Substitutions in an antibody Fv directed at an ArsR family regulator

The target was an ArsR family transcriptional regulator from Bacteroidales.

Target sequence: MDVNYKIIDTRRIMDYISSCPEAVLVEDIIRHSGADKLRVYPALFELEQSGWLEVTEREELGAPMMVRQQR

Starting Fv sequence: VH: EVQLVESGGGLVQPGRSLRLSCTASGFTFSKYAMDWVRQAPGKGLEWVAEIDIKALSYITEYAESVKGRFTISRDDSKSIVYLQMNSLRTEDTALYYCTRGALRIIELYIAYLMDVWGKGTTVTVSS VL: DIQMTQSPSSVSASVGDRVTITCRASQSIDSELNWYQQKPGKAPKLLIYKASSLESGVPSRFSGSGSGTDFTLTISSLQPEDFASYFCQQFGSMPITFGGGTKVEME

Structure prediction before any mutation:
């Protein structure tokens, strides 16, 4: 239970995004990555800031909608 | 002016069903996740369920204590969120609040919070 | 599930007192914690989000601090309208969980 879920869930999110040849919907990350729903947006924010991914589309309020791994 | 108004509570016997409704006004309902939180008499707050927005395919989450018995749903055209409660037990007795779930994106961090609450509707499950 | 242990369960205090309420998470939640105030017969109201950010309209006598597992809500000089119950709530991991609450009552 006390395993570092943030590290594990960030890895799950990265693995999912990397497995896709094109940009992916945040909805699909929530549904298929295995990561906790509450971890998805914080992880995407951190990964964008680090340069690991780019946000290709955003919702009206600014939340990421589609992302892909920076190559 | 932002309001959430719950209804549908009442007194029922164990094993029976109730459907709660929560009518939203004063904001763009379809842009927000919606939650139910309950409070047993003299007790603390317990999160019950959440339904997300259409852009996230209305993904739902449930507390373990209600999973399989309760179903959350929403009708964006009417600005209503529902909680269908089946197989009610005495431990489901509580004041049920409808809440607006907001994802706040602030330049250096992201927060999820419940910024609007209704007054609640009372469910009493007693034989 | 992340258990939130809130203490004390109640505190008797006088107007002007400094009141400190604590929450402890069963595992690290970084700063993913909110505080709510609930006055008798009323719905909860958001006070502080992400451990230390004050909600608009909340008086500056309220402050929050902490990260990881230990969090504190402080009322620097208690006012008559502050007699209420206070709840912490984590959003670090599903399911969302609340602390058991702290009732601040008049001495």
């Amino acid at each position: 239970m006390d395993v570092n879920y943030k590290i594990i869930d960030t890895r799950r999110i990265m693995d999912y995004i990397s497995s896709c040849p094109e940009a992916v919907l945040v909805e699909d990350i929530i549904r298929h990555s295995g990561a906790d729903k509450l971890r998805v947006y914080p992880a995407l924010f951190e990964l964008e800031q680090s340069g690991w991914l780019e946000v290709t589309e955003r919702e009206e309020l600014g939340a990421p909608m589609m992302v892909r791994q920076q190559r | 002016e932002v309001q959430l108004v719950e209804s549908g509570g009442g007194l029922v016997q164990p094993g029976r069903s109730l459907r709660l409704s929560c009518t939203a006004s004063g904001f763009t309902f379809s842009k927000y996740a919606m939650d139910w939180v309950r409070q047993a008499p003299g007790k603390g707050l317990e999160w019950v369920a959440e339904i997300d927005i259409k852009a996230l395919s209305y993904i739902t989450e449930y507390a373990e204590s209600v999973k399989g018995r309760f179903t959350i749903s929403r009708d964006d055209s009417k600005s209503i969120v529902y909680l269908q409660m089946n197989s009610l037990r005495t431990e489901d007795t509580a004041l049920y609040y409808c809440t607006r779930g907001a994802l706040r994106i602030i330049e250096l961090y992201i927060a999820y919070l419940m910024d609007v609450w209704g007054k609640g509707t009372t469910v009493t499950v007693s034989s | 599930d992340i258990q939130m242990t809130q203490s004390p369960s109640s505190v008797s205090a006088s107007v002007g007192d400094r009141v400190t309420i604590t929450c402890r998470a069963s595992q690290s939640i970084d700063s993913e914690l909110n505080w709510y105030q609930q006055k008798p017969g009323k719905a909860p109201k958001l006070l502080i989000y992400k451990a230390s950010s004050l909600e608009s309209g909340v008086p500056s006598r309220f402050s929050g601090s902490g990260s990881g597992t230990d969090f504190t809500l402080t009322i620097s000089s208690l006012q008559p309208e502050d007699f209420a119950s206070y709840f912490c709530q984590q959003f670090g991991s599903m399911p969302i969980t609340f602390g058991g609450g702290t009732k601040v009552e008049m001495e």

All structures and binding effects described here, however plausible, were computed rather than measured.

The first variant carried L:E32W (H: and L: mark the sequentially numbered heavy and light chains, and target residues have no prefix). This CDR-L1 glutamate had only grazed R39. The variant was predicted to be a weaker binder than the starting design, which remained the parent, the best design so far. No reliable pose was obtained, so contacts could not explain the loss.

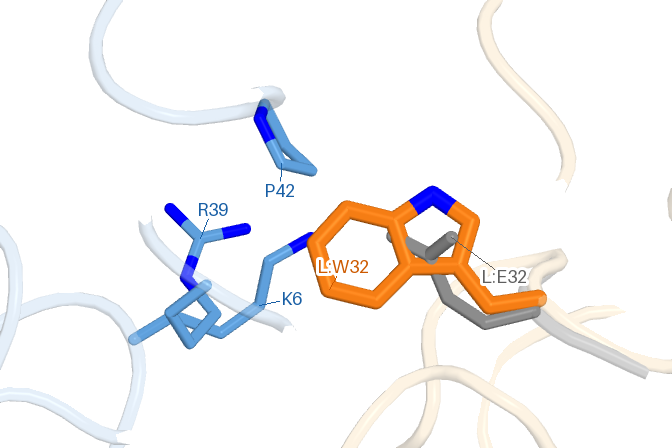
L:E32W overlaid on the parent's pose, with the old side chain in gray, the new one in orange and target residues K6, R39 and P42 in blue. Throughout, dashed lines are the polar contacts of just the one model drawn; only those that persist from model to model count as bonds in the text.

H:L108V changed a CDR-H3 leucine that brushed F45, and L:M94F changed a CDR-L3 methionine that lay against K37 and L38 and made a backbone hydrogen bond to D36. This variant was expected to bind more tightly and became the parent. H:V108 packed against F45, while L:F94 kept the methionine's contacts and added packing on D36. The pose shifted, bringing L:I2 and L:Q27 onto Y5 and giving H:A55 a backbone hydrogen bond to R31, at the cost of the H:K31 salt bridge to E60 and the H:S57 hydrogen bonds to E27 and R31. Closer packing may have helped, but neither substitution could be credited alone.

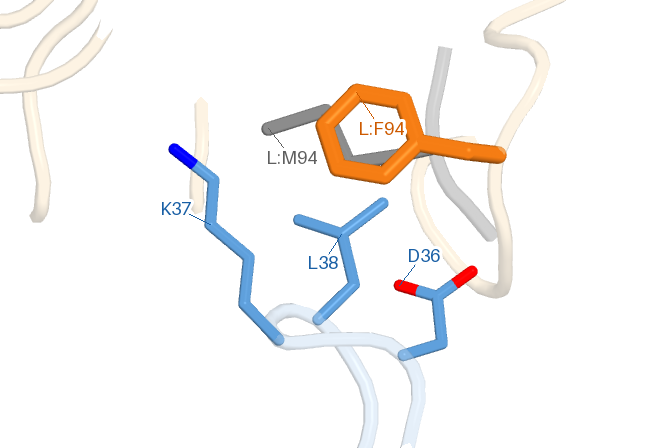
L:M94F with target residues D36, K37 and L38.

H:L56V shortened a CDR-H2 residue resting on E27 and I30, and L:Q27L replaced the CDR-L1 glutamine on Y5. The computed verdict was strongly detrimental, and the parent was kept. The complex could not be modelled with confidence. Valine may have been too short to reach the target helix, although the light-chain change could equally have been responsible.

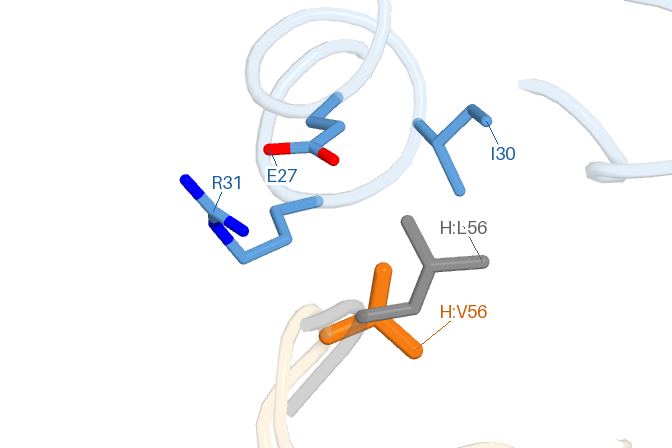
H:L56V overlaid on the parent's pose, near E27, I30 and R31.

L:G92H and L:F94L were combined in CDR-L3, where the glycine had made only marginal contact with Y5, L38 and R39, and the phenylalanine had covered D36, K37 and L38. With both applied, predicted binding was enhanced, and they were carried forward. L:H92 packed against R39 and formed side-chain and backbone hydrogen bonds with it, while L:L94 kept D36 and L38 but left K37. The pose moved again, restoring the H:K31 salt bridge and placing H:Y32 on L61 and H:L56 on V26. H:A55 lost R31, and L:I2 and L:S28 lost Y5. Engagement of R39 was a plausible, though not isolated, source of the gain.

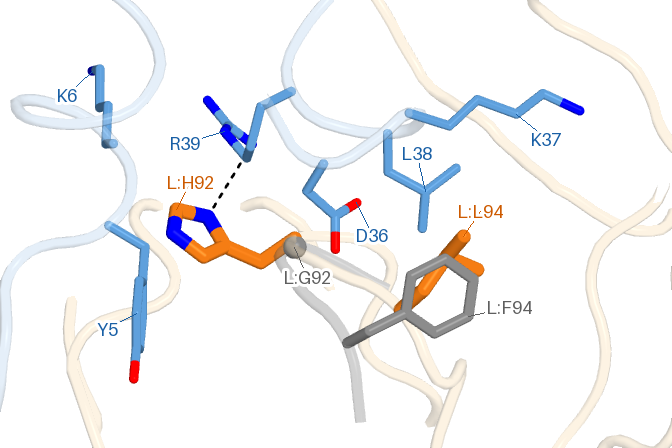
L:F94L and L:G92H with Y5, K6 and the D36 to R39 segment.

H:G101F added a ring at a CDR-H3 position with no stable target contact, and L:L94M restored methionine in place of the leucine on D36 and L38. The pair made modelled binding stronger and defined the new parent. H:F101 settled against L38, L:M94 regained K37, and H:I110 reached P42, although H:Y32 left L61. Fuller burial of the hydrophobic L38 probably contributed.

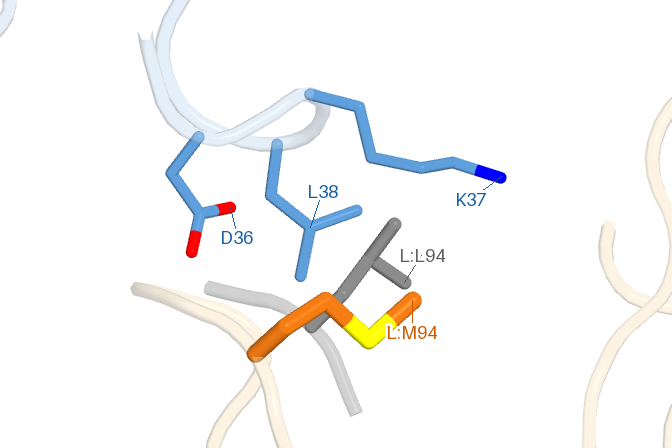
L:L94M beside D36, K37 and L38.

H:E50W in CDR-H2 and L:E32V in CDR-L1 replaced glutamates that, in this parent, formed salt bridges with K37 and R39, respectively. The resulting Fv was predicted to be a far weaker binder and was set aside. It yielded no dependable pose. Removing charge partners from both basic residues, or crowding K37 with an indole, might have accounted for the decline.

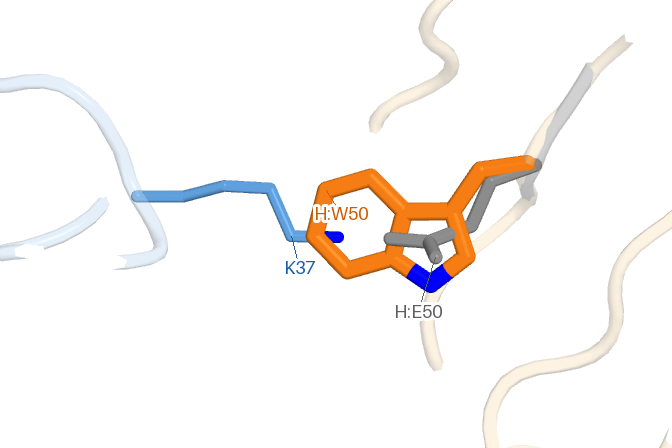
H:E50W overlaid on the parent's pose, next to K37.

H:L103W enlarged the CDR-H3 leucine on Y41, while L:F91L trimmed a CDR-L3 residue at the edge of L38. The variant was expected to bind much less tightly than the parent and was not retained. H:W103 lay on A63 instead of Y41, H:F101 lost L38, and H:I105 lost A63. The tryptophan appeared too bulky for the leucine's site and may have displaced its neighbours in the loop.

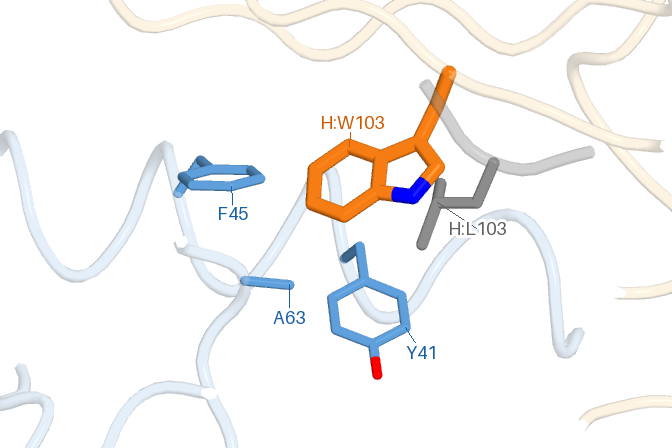
H:L103W with Y41, F45 and A63.

L:Q27M replaced a glutamine that by then only skimmed V3, and L:M94W replaced the methionine spanning D36, K37 and L38. The prediction rated the pair detrimental, leaving the parent in place. L:M27 packed against Y5, and L:W94 preserved the methionine's interactions, so the contacts offered no clear explanation.

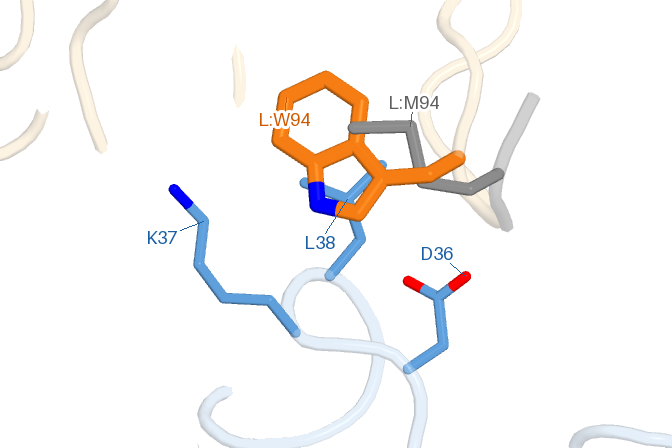
L:M94W beside D36, K37 and L38.

H:F101Y added a hydroxyl to the ring on L38, and L:S93W replaced a CDR-L3 serine lightly touching D36 and L38. With these substitutions, computed binding was greatly reduced, and neither was kept. No trustworthy pose emerged. A polar group beside L38 and an oversized residue in CDR-L3 were both possible causes.

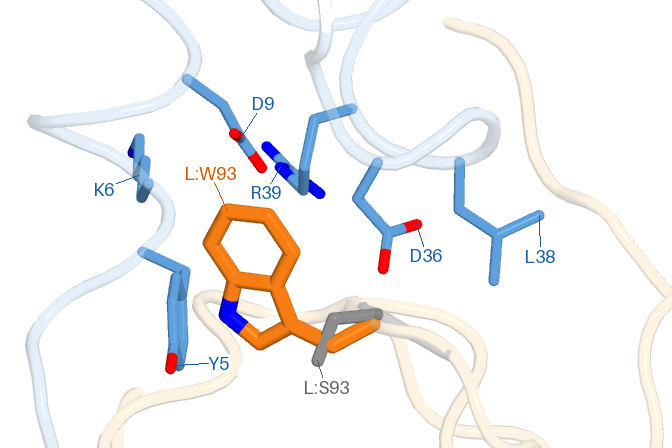
L:S93W overlaid on the parent's pose, among Y5, K6, D9, D36, L38 and R39.

H:F101K and H:Y112M exchanged two CDR-H3 aromatics that both rested on L38. They made predicted binding far weaker, and the parent stood. H:K101 scarcely reached L38, whereas H:M112 packed against L38 and P42. H:I105 lost A63, while H:Y32 gained L61, H:A55 gained M65 and H:I59 gained E27. Trading aromatic cover for a charge beside L38 probably outweighed these additions.

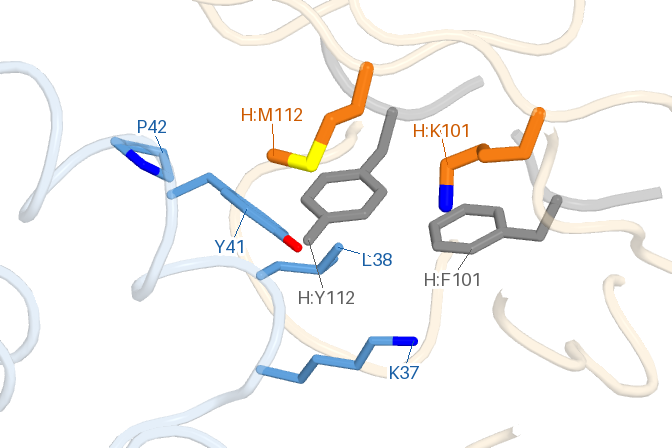
H:Y112M and H:F101K with K37, L38, Y41 and P42.

L:H92D replaced the histidine hydrogen-bonded to R39, and L:M94F returned phenylalanine to the position over D36, K37 and L38. This Fv was modelled as a much weaker binder and was dropped. Its pose was uncertain. Because L:F94 had appeared in an earlier improved variant, suspicion fell on the aspartate, which complemented R39 in charge but offered little surface for packing.

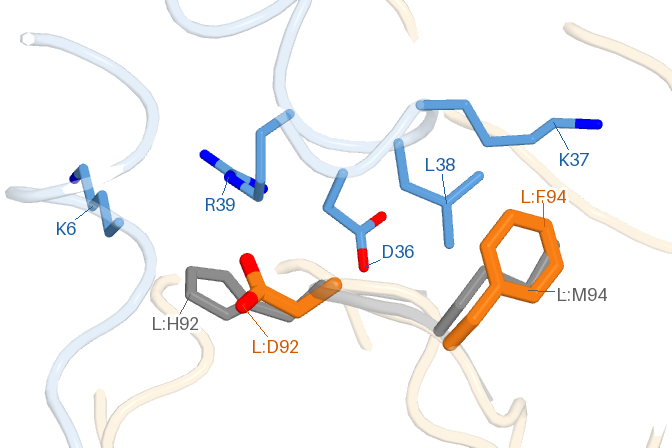
L:M94F and L:H92D overlaid on the parent's pose, near K6 and the D36 to R39 segment.

H:I105K alone changed a CDR-H3 isoleucine in contact with F45 and A63. The variant was expected to bind far less tightly, so isoleucine stayed. The lysine kept F45 but not A63, and L:H92 lost a hydrogen bond to R39, although H:K31 gained packing on L61. This nonpolar patch seemed poorly suited to a flexible, charged side chain.

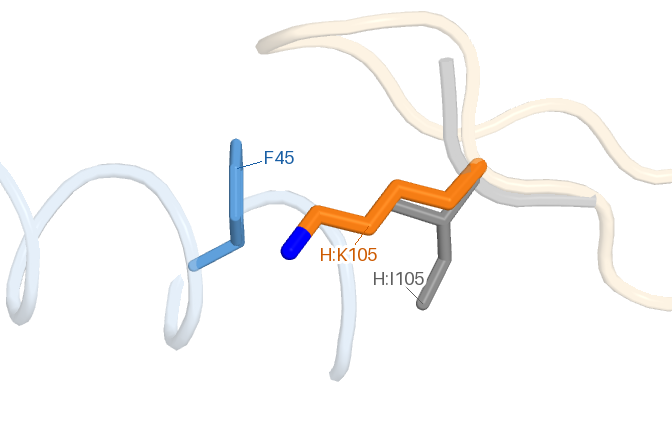
H:I105K beside F45, with the parent overlaid on the variant's pose.

L:E32W and L:H92F replaced two polar partners of R39, the salt-bridged glutamate and the hydrogen-bonded histidine. The computed verdict was beneficial, and the variant became the parent. L:W32 packed against R39 and P42, and L:F92 against K6 and R39, retaining the backbone hydrogen bond. H:K31 gained packing on E60 and L61, and H:Y32 returned to L61, while H:I110 left Y41. Aromatic rings can lie against both the flat guanidinium group and the aliphatic stem of arginine, which may have compensated for the lost polar bonds. Since L:E32W alone had been unfavorable in the starting design, its effect probably depended on its neighbours or on the pose, unless L:H92F supplied the gain.

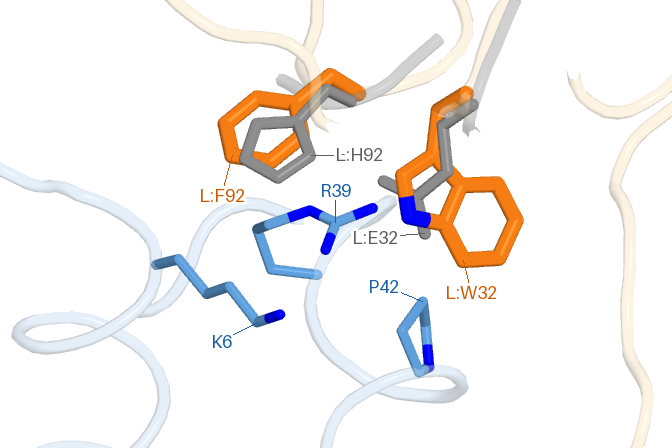
L:H92F and L:E32W with K6, R39 and P42.

H:Y32H altered the CDR-H1 tyrosine on L61, and L:S93G removed the serine side chain bordering D36 and L38. With both in place, predicted binding was reduced, and the parent was retained. H:H32 had no persistent target contact, and L:G93 remained peripheral. Lost packing on L61 was a likely cause, though glycine may also have loosened CDR-L3.

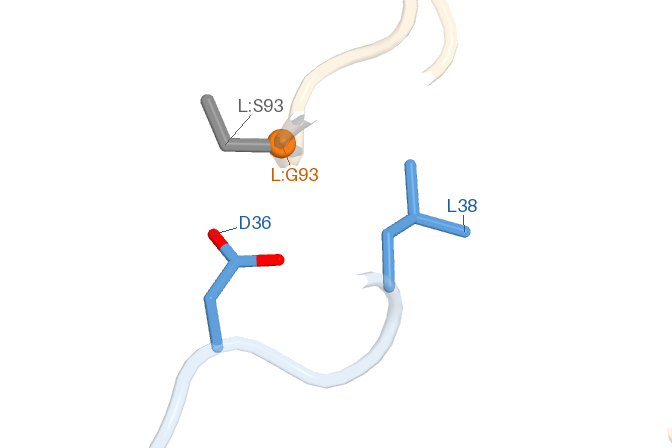
L:S93G near D36 and L38.

L:F91V shrank a CDR-L3 residue that had only glancing contact with L38 and R39. It made modelled binding stronger and was carried forward. The valine was just as peripheral, but H:D52 and H:I59 gained packing on K37, and H:L56 on Y41. The benefit therefore seemed indirect, perhaps because a smaller residue let CDR-H2 settle closer to the target.

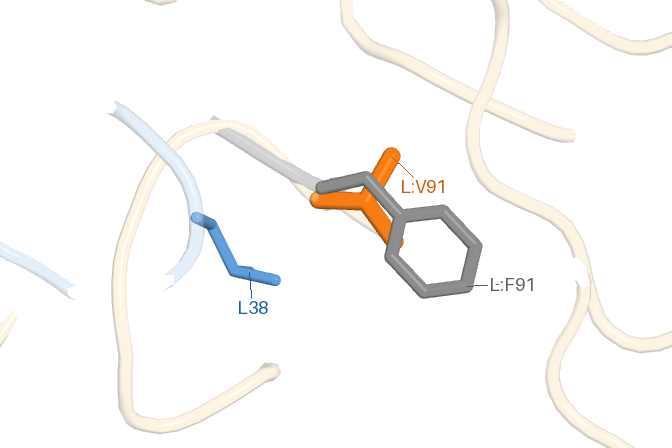
L:F91V beside L38.

H:K31Y replaced the CDR-H1 lysine that lay along E60 and L61 and formed a salt bridge with E60. It was paired with L:M94N, at the methionine that covered K37 and L38 and made a backbone hydrogen bond to D36. The variant was predicted to be a far weaker binder and was discarded. Without a reliable pose, the loss of a charge pair could not be distinguished from the loss of nonpolar cover on L38.

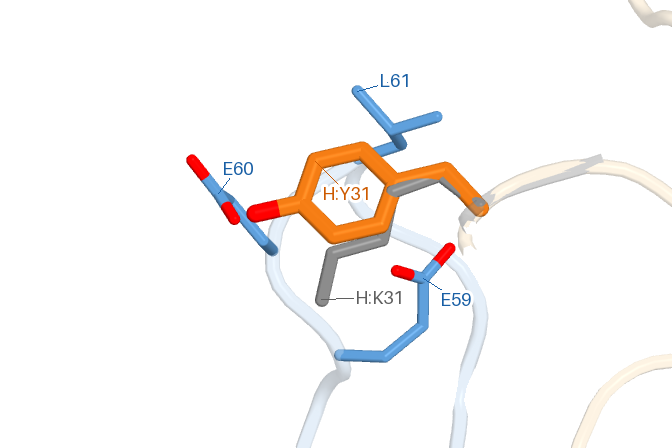
H:K31Y overlaid on the parent's pose, near E59, E60 and L61.

H:I105L changed the isoleucine on F45, G62 and A63, and L:F92E changed the phenylalanine on K6 and R39. This variant was expected to bind less tightly and did not replace the parent. H:L105 kept only G62, while L:E92 formed a salt bridge with R39 in place of the ring's contacts. H:I110 regained Y41, but H:V108 lost Q49, L:W32 lost R39 and L:M94 lost K37. The new charge pair apparently did not repay the lost packing.

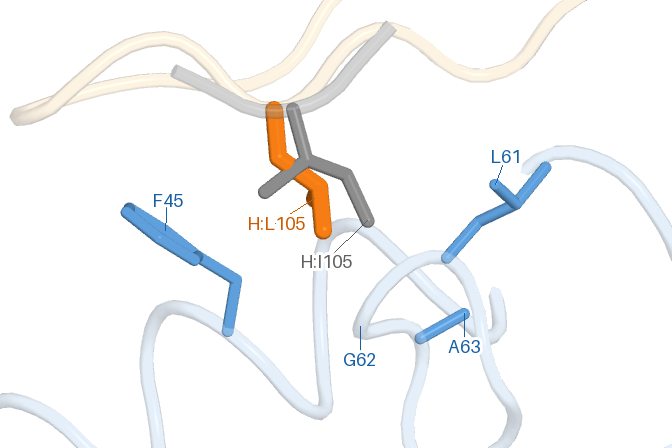
H:I105L with F45, L61, G62 and A63.

H:E50Q neutralized the CDR-H2 glutamate salt-bridged to K37. It left predicted binding about the same, and the parent was kept. H:Q50 hydrogen-bonded to K37, L:S93 exchanged packing on D36 for a hydrogen bond to R39, and L:W32 lost its packing on R39. A neutral polar partner seemed sufficient here, possibly because H:D52 still supplied a negative charge.

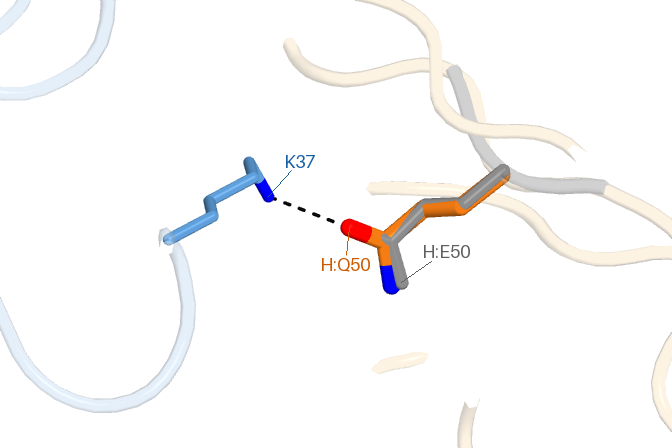
H:E50Q beside K37.

The best design overall was the parent established by L:F91V. It differed from the start by H:G101F, H:L108V, L:E32W, L:F91V and L:G92F, with L:M94 back in place. It was predicted to bind far better than the starting Fv, and its interface was modelled with confidence.

Final Fv sequence: VH: EVQLVESGGGLVQPGRSLRLSCTASGFTFSKYAMDWVRQAPGKGLEWVAEIDIKALSYITEYAESVKGRFTISRDDSKSIVYLQMNSLRTEDTALYYCTRFALRIIEVYIAYLMDVWGKGTTVTVSS VL: DIQMTQSPSSVSASVGDRVTITCRASQSIDSWLNWYQQKPGKAPKLLIYKASSLESGVPSRFSGSGSGTDFTLTISSLQPEDFASYFCQQVFSMPITFGGGTKVEME

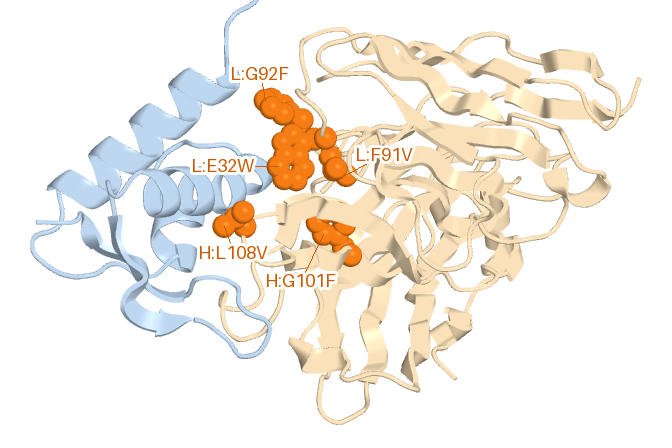
The whole final complex, with the target in pale blue, the binder in pale orange and side chains that differ from the start as orange spheres.

Taken together, the predictions favored nonpolar cover along the target helix bearing L38, Y41, P42 and F45. The aromatics H:F101 and H:Y112 surrounded L38 together with L:M94, whose position also accepted phenylalanine and leucine in improved variants. Aliphatic residues suited the rest of this face, with H:L103 on Y41, H:I110 on P42 and F45, H:I105 on F45, G62 and A63, and H:V108 on Q49. H:L56 and H:I59 covered the neighbouring helix around I30. R39 was best served by the rings of L:W32 and L:F92, with the smaller L:V91 nearby. Polar contacts completed the interface: H:D52 and either glutamate or glutamine at H:50 met K37, H:K31 paired with E60, L:D30 paired with K6, and H:S57 hydrogen-bonded to E27 and R31.

The predictions most clearly disfavored lysine at H:105. With less certainty, because the substitutions came in pairs, they also disfavored lysine or tyrosine at H:101, acids at L:92, tryptophan at H:50, H:103, L:93 or L:94, asparagine at L:94, smaller residues at H:32 or H:56, and loss of the H:K31 charge.